# Mutating a minibinder against a Pasteurella surface-adhesin protein E-like target

The target is the surface-adhesin protein E-like domain-containing protein from Pasteurella caecimuris.

Target sequence: MKKILFLLVISLSFSTYAALPNKYVKLGESENFIYYGNTEDGYGNGEAWIAFNNKSGRSSKIERWSASCGRNTISSNNYILYEKKDLTGKVLESSSYKRSGLSMGKTVFPDTVGEDVYNFICYGIY

Starting binder sequence: QNYFYSLEGQKKRETKPFKKMMKKLKKELKKIRKKLEKKGYSEEFIDTVLDQILEPYAAYELLYSR

Predicted complex (target, then binder):
Amino acid sequence: MKKILFLLVISLSFSTYAALPNKYVKLGESENFIYYGNTEDGYGNGEAWIAFNNKSGRSSKIERWSASCGRNTISSNNYILYEKKDLTGKVLESSSYKRSGLSMGKTVFPDTVGEDVYNFICYGIY
Amino acid sequence: QNYFYSLEGQKKRETKPFKKMMKKLKKELKKIRKKLEKKGYSEEFIDTVLDQILEPYAAYELLYSR
């Protein structure tokens, strides 16, 4: 009986934490999502992996975003959707944006998360 | 000057259809929630389904909002 209770306490302690790796930094948030940039991608490649947490805490996604630095556009071509927050749980979907305007470059507008993503990719600002 | 106003005008023209779509989507999500509740699904399952419906819009929220 005491050994079983001890194992349950240890199990509960280990199951309480999920977090994005420390290399992800918050870039911004919108009504339903929080966006993070992978600092190991670095600026100067014109691309970065951007993690999305649903504010509900029940799903997350990682997308590869590209910027045309100097042309004020960003685009995305693939993503991986996860069952849980912080890029954890089962992969639910992995796809590309071939049939969406997202793959063709979108103008970066002021006062948007897209501006934060552009500045992160092009200038390393966060 | 005219370039600045053109960019803000473009932002308004591109975000307006998105905002209308999100308003309609929020109404549909409420309807879907009620239907699933009547069928006896758990709140956790319902919330998961609704979150998955919302996920494709995350990139558009990135582009058009803060």
């Amino acid at each position: 009986m005491k050994k079983i209770l001890f194992l349950l306490v240890i199990s509960l302690s280990f199951s309480t934490y999920a977090a994005l790796p420390n290399k992800y930094v918050k870039l911004g948030e919108s009504e339903n999502f929080i966006y993070y940039g992978n600092t190991e991608d670095g600026y100067g490649n014109g691309e970065a992996w951007i993690a999305f947490n649903n504010k509900s805490g029940r799903s997350s996604k990682i997308e590869r975003w590209s910027a045309s630095c100097g042309r004020n556009t960003i685009s995305s071509n693939n993503y991986i959707l996860y069952e849980k927050k912080d890029l954890t749980g089962k992969v639910l979907e992995s796809s590309s944006y071939k049939r969406s305007g997202l793959s063709m470059g979108k103008t970066v507008f002021p006062d948007t998360v897209g501006e934060d993503v552009y500045n992160f990719i092009c200038y390393g600002i966060y | 000057q005219n370039y600045f106003y053109s960019l803000e005008g473009q932002k308004k023209r591109e975000t307006k259809p998105f905002k209308k779509m999100m308003k309609k989507l929020k109404k549909e999500l409420k309807k879907i929630r009620k239907k699933l509740e009547k069928k006896g699904y758990s709140e956790e399952f319902i919330d998961t389904v609704l979150d998955q419906i919302l996920e494709p819009y995350a990139a558009y929220e990135l582009l058009y909002s803060r």

All structures here are computed, so every effect on binding is a prediction and not a measurement.

## D51T/R66Q

Is the D51T/R66Q variant predicted to bind the target more strongly than the starting design, the initial reference? No, it appears to bind far more weakly. In the reference, binder D51 on helix 2 forms a salt bridge with target R58 and a hydrogen bond with target S56. The binder's terminal R66 pairs with the target's acidic D111, E115 and D116. Neither neutral replacement holds a steady contact, and the binder docks differently. Losing charge pairs at two separate sites plausibly explains this.

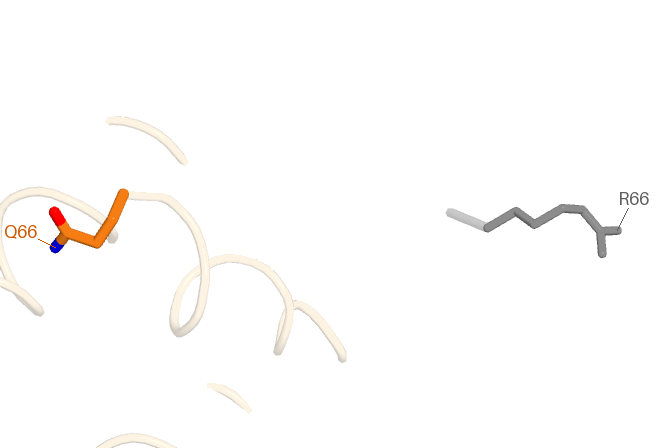
R66Q with the old binder laid onto the new pose, old side chain gray and new orange; target residues, blue in other close-ups, are too distant to be drawn. The close-ups each come from a single predicted structure, whose polar contacts are dashed; only those that persist from model to model count as bonds in the text.

## L7A/E14S/Y57F/R66S

Does L7A/E14S/Y57F/R66S do anything to predicted binding at all? Not really, it is neutral, and the reference stays. On binder helix 1, A7 gives up leucine's contacts with target F109 and P110, while S14 still rests against F109. Binder Y57 only grazes the target, so F57 has little to lose. S66 trades arginine's salt bridges for a hydrogen bond to the backbone of target D111, which suggests that those bridges are dispensable here.

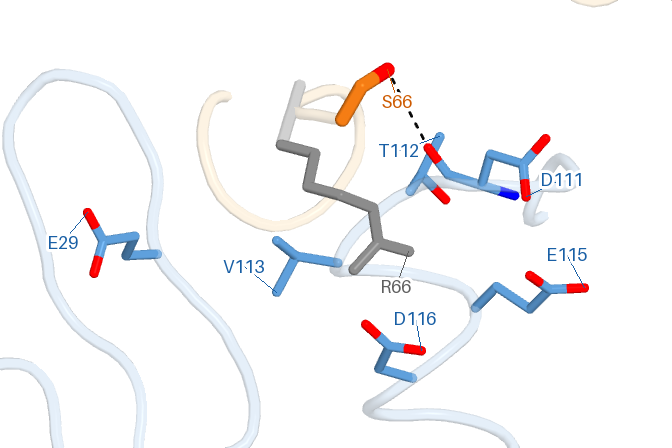
R66S beside target D111, T112, E115 and D116.

## L7I/M22E/E55N/Y64P

Would L7I/M22E/E55N/Y64P be a gain or a loss for binding to the target? A large predicted loss. In the reference, binder L7 and Y64 lie against target F109, E55 meets target L81, and M22 hardly reaches target N32. The variant cannot be placed reliably, so its contacts offer no explanation. Proline removes an aromatic ring and may distort the end of helix 2, but its effect is not isolated.

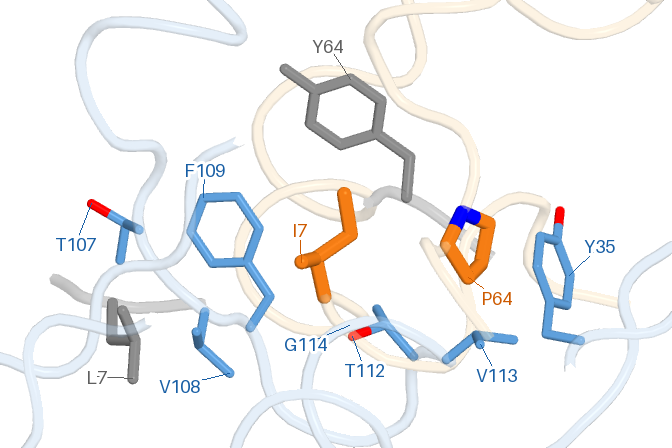
Y64P and L7I laid onto the reference pose, near target T107, F109 and V113.

## D51L/L54T/Y60M/E61T

How does D51L/L54T/Y60M/E61T affect the binder's recognition of the target? Predicted recognition suffers greatly. In the reference, binder E61 hydrogen-bonds to target S30 and N32, and L54 covers target N32 and F33. The variant sits differently: L51 leaves target S56 and R58 for N32 and F33, T54 has no lasting contact, and M60 moves from target L102 to W65 and K106. T61 only brushes the target. Losing the polar contacts of both carboxylates may be what lets helix 2 shift.

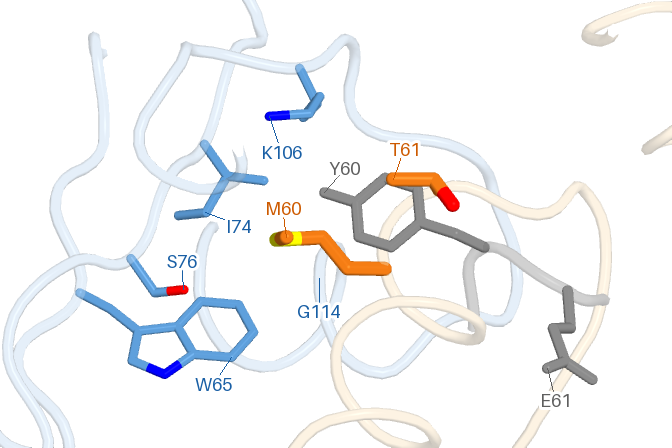
E61T and Y60M with the old binder laid onto the new pose, near target W65, I74 and K106.

## D51E/E61L

Is the D51E/E61L variant predicted to bind more strongly? No, it appears to bind much more weakly, and no dependable pose emerges. E51 keeps the charge that pairs with target R58, though on a longer side chain. Leucine at binder position 61 cannot make glutamate's side-chain hydrogen bonds to target S30 and N32. That is the harsher change chemically, but either mutation could contribute.

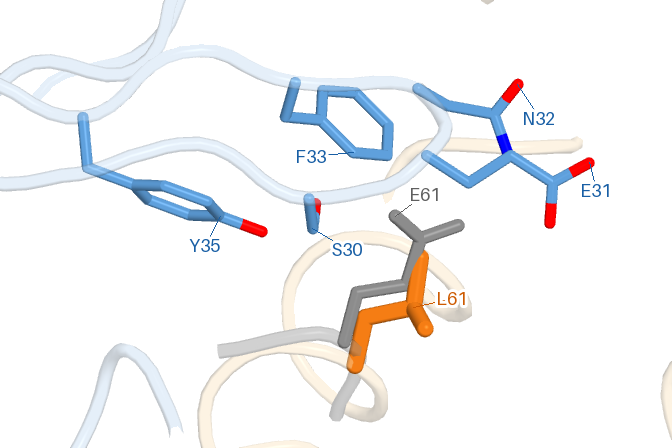
E61L laid onto the reference pose, beside target S30, N32 and F33.

## D51I/A59N/E61V/S65L

Does D51I/A59N/E61V/S65L change binding at all? Yes, it is predicted to weaken it severely. Hydrophobic residues replace both binder D51 and E61, which probably costs their polar contacts. N59 adds bulk where alanine sits against target W65 and L102, and L65 replaces a serine that bonds to target V113 through its backbone. With no trustworthy pose, the cause remains uncertain.

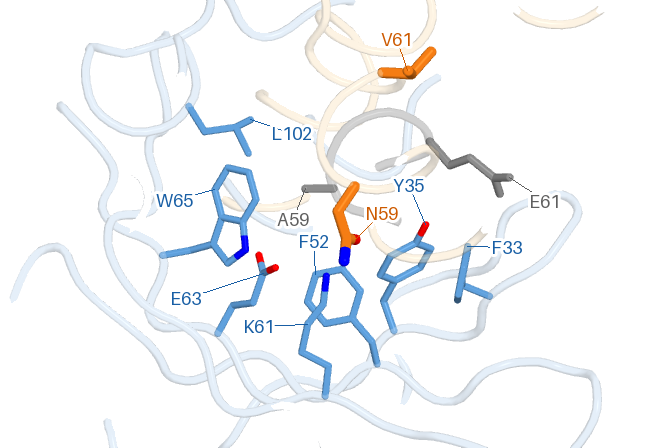
A59N and E61V laid onto the reference pose, near target F33, K61, W65 and L102.

## T48S/E55M/A58S/L62M

Would T48S/E55M/A58S/L62M be a gain or a loss for binding? A predicted gain, and this variant becomes the reference. Binder E55 packs only against target L81, whereas M55 also reaches target F33, F52, N53, N54, S59, S60 and K61. Binder S58 keeps alanine's contacts and adds a hydrogen bond to target K61. M62 fills much the same site as leucine, among target Y35, F52, W65, V113 and V117, and position 48 stays peripheral.

The broader packing at 55 and the new hydrogen bond are plausible contributors, although neither is tested alone. The gain comes even as binder A59 loosens its contact with target W65 and L102.

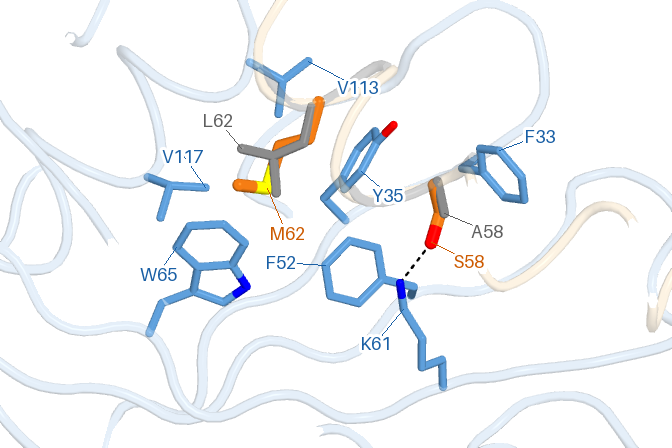
L62M and A58S among target F33, Y35, F52, K61, W65, V113 and V117.

## E14R/R66K

What is the effect of E14R/R66K on recognition of the target? Predicted recognition suffers, so the reference is kept. In this reference, binder E14 forms a salt bridge with target K106. Arginine still touches target F109 but cannot pair with a lysine. K66 keeps a salt bridge to target D116 while losing those to D111 and E115, and binder Q10 lets go of target T107. Poorer charge matching is a likely cause, though its division between the two sites is unknown.

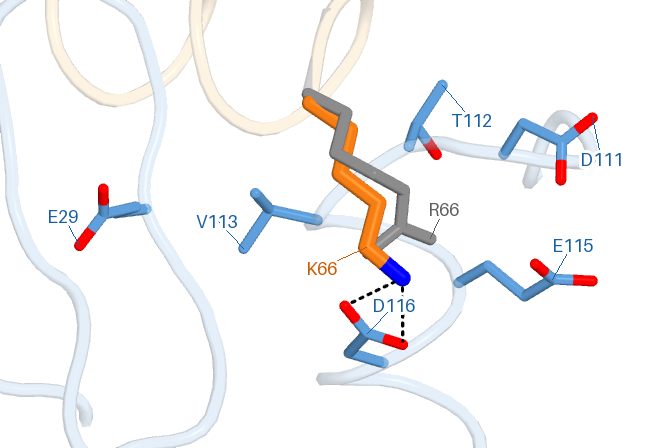
R66K beside target D111, T112, E115 and D116.

## E61D/L63Y

Is the E61D/L63Y variant predicted to bind the target more strongly? No, it appears far weaker. Binder D61 keeps the negative charge but scarcely reaches target N32, and the hydrogen bonds to the target's S30–N32 loop disappear. Y63 actually adds contacts, packing against target W65 and S75 and bonding to the backbone of S76. This suggests that glutamate's length matters at 61, although a cost from the bulkier tyrosine cannot be excluded.

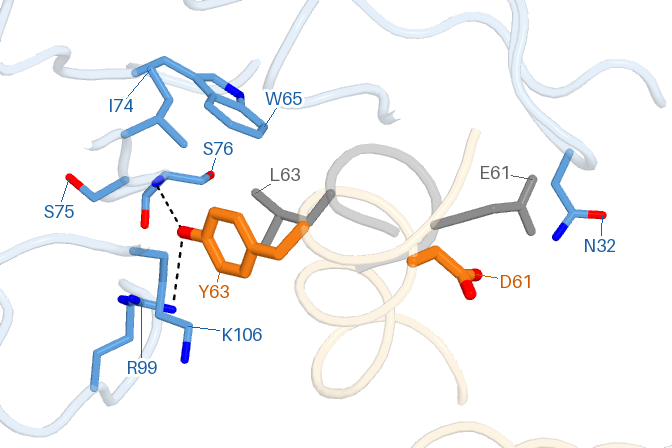
L63Y and E61D with target N32, W65, I74, S76 and K106.

## M55Q/A59S

Does M55Q/A59S do anything to predicted binding? Not really, and neither mutation is carried forward from this variant. Binder Q55 retains packing against target F33, S60, K61 and L81 and bonds to the backbone of target F52. Binder S59 adds hydrogen bonds to target K61 and E63, while binder D51 loses its salt bridge to target R58. The changes may offset each other, or each may simply be small.

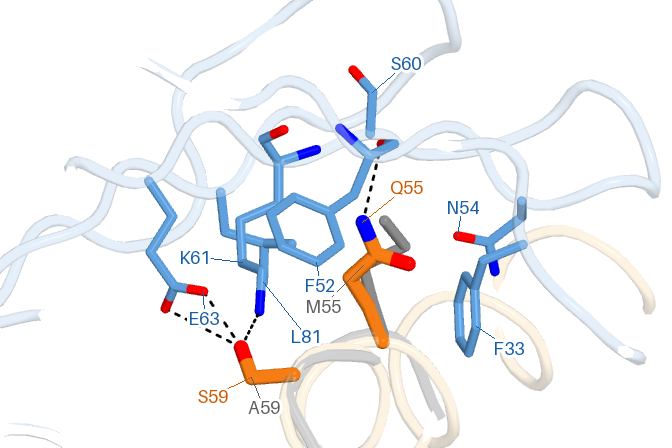
M55Q and A59S with target F33, F52, K61, E63 and L81.

## K11Y/D47A/S58I/R66K

Would K11Y/D47A/S58I/R66K be a gain or a loss? A large loss in computed binding, with no reliable placement of the binder. In the reference, binder K11 contacts target F109 and P110, D47 leans on target R58, and R66 meets the target's acidic patch. Binder S58 fits against target F33 and F52, where a branched isoleucine may be too large and could not hydrogen-bond to target K61. The accompanying mutations leave that explanation tentative.

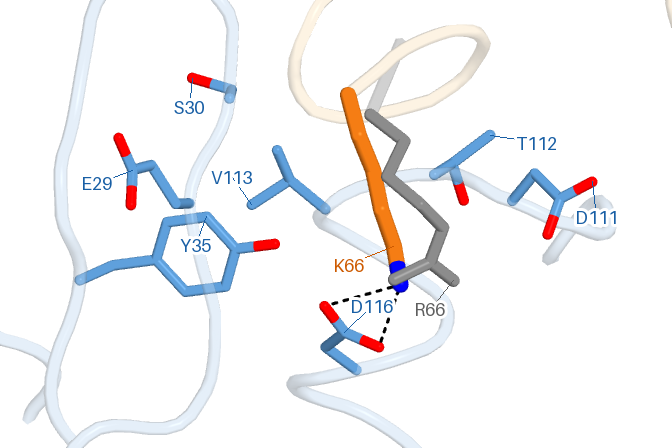
R66K with target E29, D111, T112 and D116.

## L7I/D51P

How does L7I/D51P bear on recognition of the target? Predicted recognition suffers badly. Binder I7 only skims target F109 and P110. P51 remains near target S56 and R58 and makes a backbone hydrogen bond with target N54, but aspartate's hydrogen bond and salt bridge are gone. Proline may also strain helix 2. Since alanine at 7 is tolerated in an earlier variant, D51P is the likelier cause.

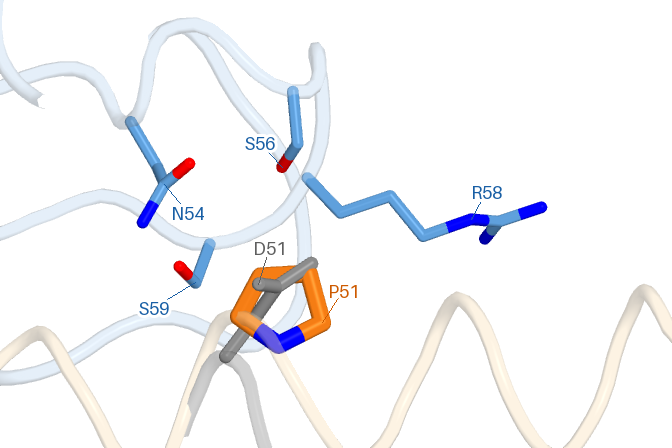
D51P beside target N54, S56, R58 and S59.

## P56H/A59S

Is the P56H/A59S variant predicted to bind more strongly? Yes, it appears to, and it becomes the reference. Binder P56 and A59 make only glancing contacts. H56 now packs against target E93 and hydrogen-bonds to it, while the S59 hydroxyl bonds to target K61 and E63. Removing a proline may also steady helix 2. A59S brings no net gain when paired with M55Q, which hints that P56H matters, but does not isolate it.

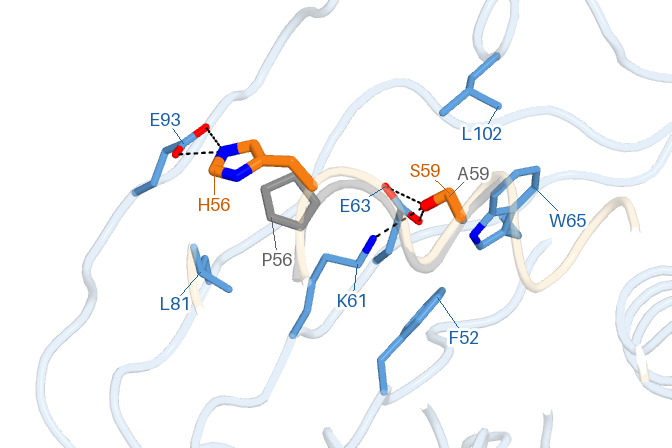
A59S and P56H with target K61, E63, L81 and E93.

## H56Q/E61K/L63W/R66A

Does H56Q/E61K/L63W/R66A make any difference to binding? Yes, it is expected to weaken it sharply. E61K reverses the charge of the binder residue that holds the target's S30–N32 loop. L63W puts a large ring where leucine fits against target W65, I74 and K106. The other mutations replace the side chains that engage target E93 and the acidic patch. The pose is too uncertain to assign blame, but the result matches the earlier variants that replace E61.

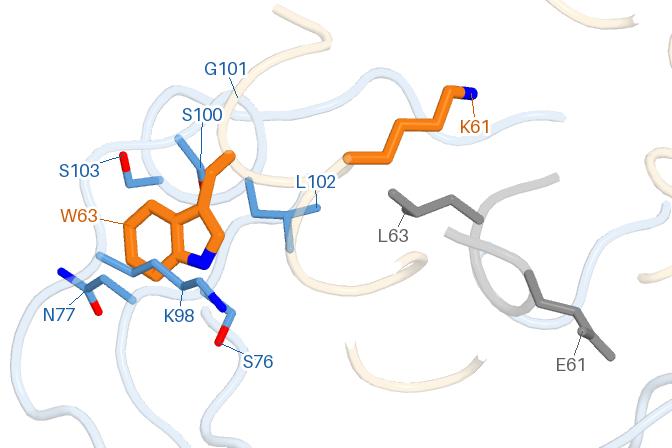
L63W and E61K laid onto the reference pose, with target S76, N77, K98 and L102.

## L7I/S58K

Would L7I/S58K be a gain or a loss for binding to the target? A large predicted loss, again without a credible pose. Binder S58 lies against target F33 and F52 and bonds to target K61, so a lysine there probably crowds the rings and brings like charges together. L7I alters a contact with target F109 and P110. It may contribute too, since every variant carrying it fares poorly.

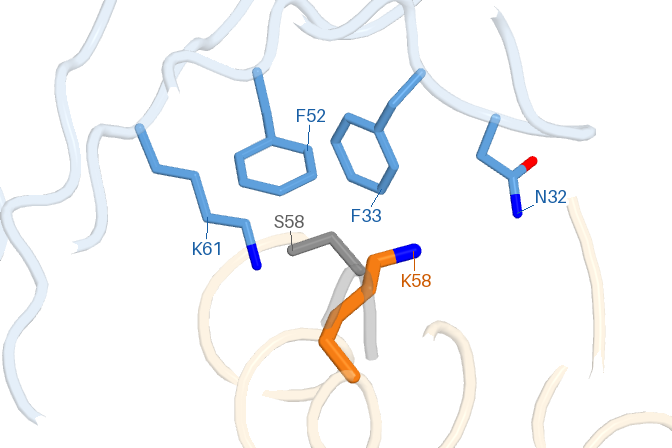
S58K with target N32, F33, F52 and K61.

## K11Q/S65T

What does K11Q/S65T mean for how well the binder recognises the target? Predicted recognition looks essentially the same, and the reference stands. Like lysine, binder Q11 rests on target F109 and hydrogen-bonds to the backbone of target P110. Binder T65 preserves the backbone-to-backbone bond with target V113. Neither interaction seems to require the original side chain.

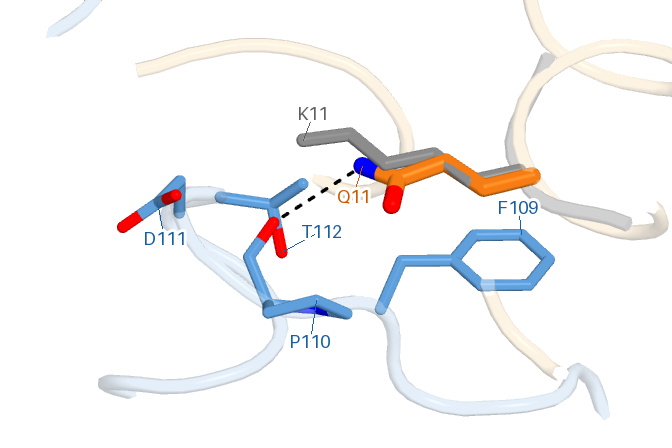
K11Q beside target F109, P110, D111 and T112.

## M55Q/H56K

Is the M55Q/H56K variant predicted to bind the target more strongly? No, it appears comparable, so the reference is unchanged. Binder Q55 keeps much of methionine's packing and adds a hydrogen bond to target S59. K56 engages target E93 through a salt bridge in place of histidine's hydrogen bond. Both look like workable substitutes, even though binder E14 and Y64 lose their polar links to target K106.

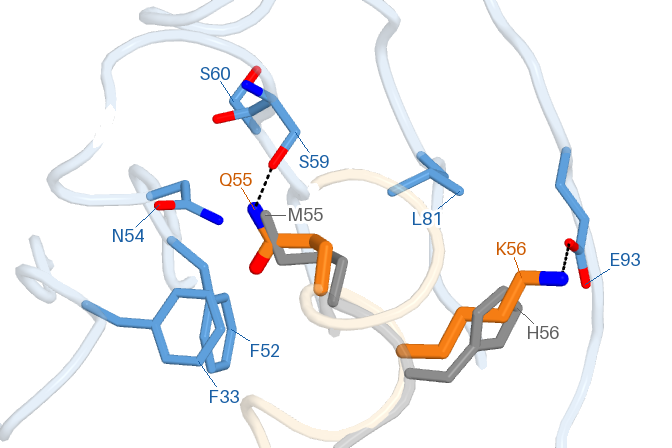
M55Q and H56K with target F33, S59, L81 and E93.

## K11Q/Q52W/L54F/E61P

Does K11Q/Q52W/L54F/E61P do anything to binding at all? Yes, it greatly weakens predicted binding. The binder docks differently, with position 52 leaving target L92 and its tryptophan taking much of the site that M55 fills in the reference. Binder Q11 and F54 make no lasting contact, and P61 abandons the target's S30–N32 loop. K11Q is tolerated alongside S65T, so the proline or the two new aromatic residues are more likely responsible.

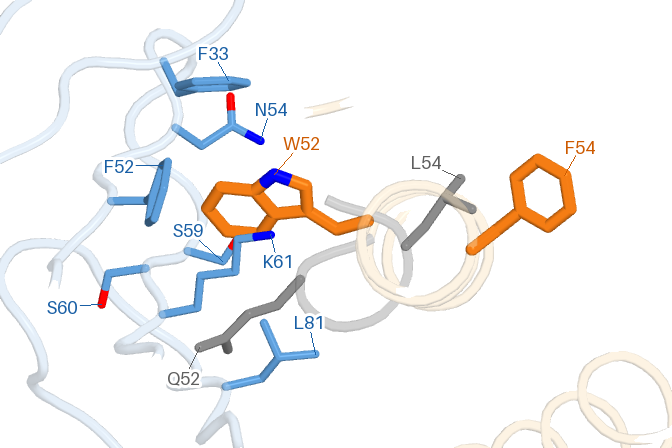
Q52W and L54F with the old binder laid onto the new pose, near target F33, F52, K61 and L81.

## The resulting design and what the target favors

The best design carries T48S/E55M/P56H/A58S/A59S/L62M. It is predicted to bind far better than the starting design, and its interface is modelled with confidence.

Final binder sequence: QNYFYSLEGQKKRETKPFKKMMKKLKKELKKIRKKLEKKGYSEEFIDSVLDQILMHYSSYEMLYSR

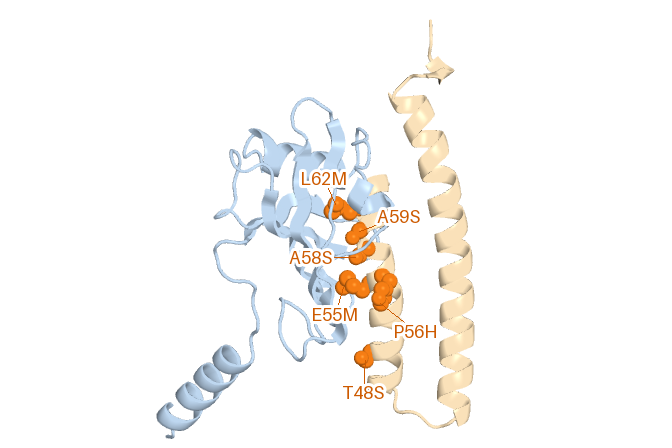
The whole final complex, with the target pale blue, the binder pale orange and the side chains that differ from the start as orange spheres.

The predictions favor an interface carried by binder helix 2, with glutamate at 61 for the target's S30–N32 loop and aspartate at 51 for target S56 and R58. Every variant that replaces either fares far worse, even with the charge preserved, although each also carries other mutations.

Around these residues, the predictions favor a long, uncharged methionine or glutamine at 55 against target F33 and L81, and histidine or lysine at 56 for target E93. Small serines at 58 and 59 suit target K61, with 59 also reaching target E63. Methionine or leucine at 62 fills the hydrophobic site around target Y35, F52 and W65, with leucine alongside at 63. Binder positions 11 and 65 accept conservative changes, and 7, 14 and 66 tolerate small residues in one combination.

The predictions argue against replacing binder D51 or E61, placing bulky residues at 58, introducing prolines into helix 2, and combining arginine at 14 with lysine at 66.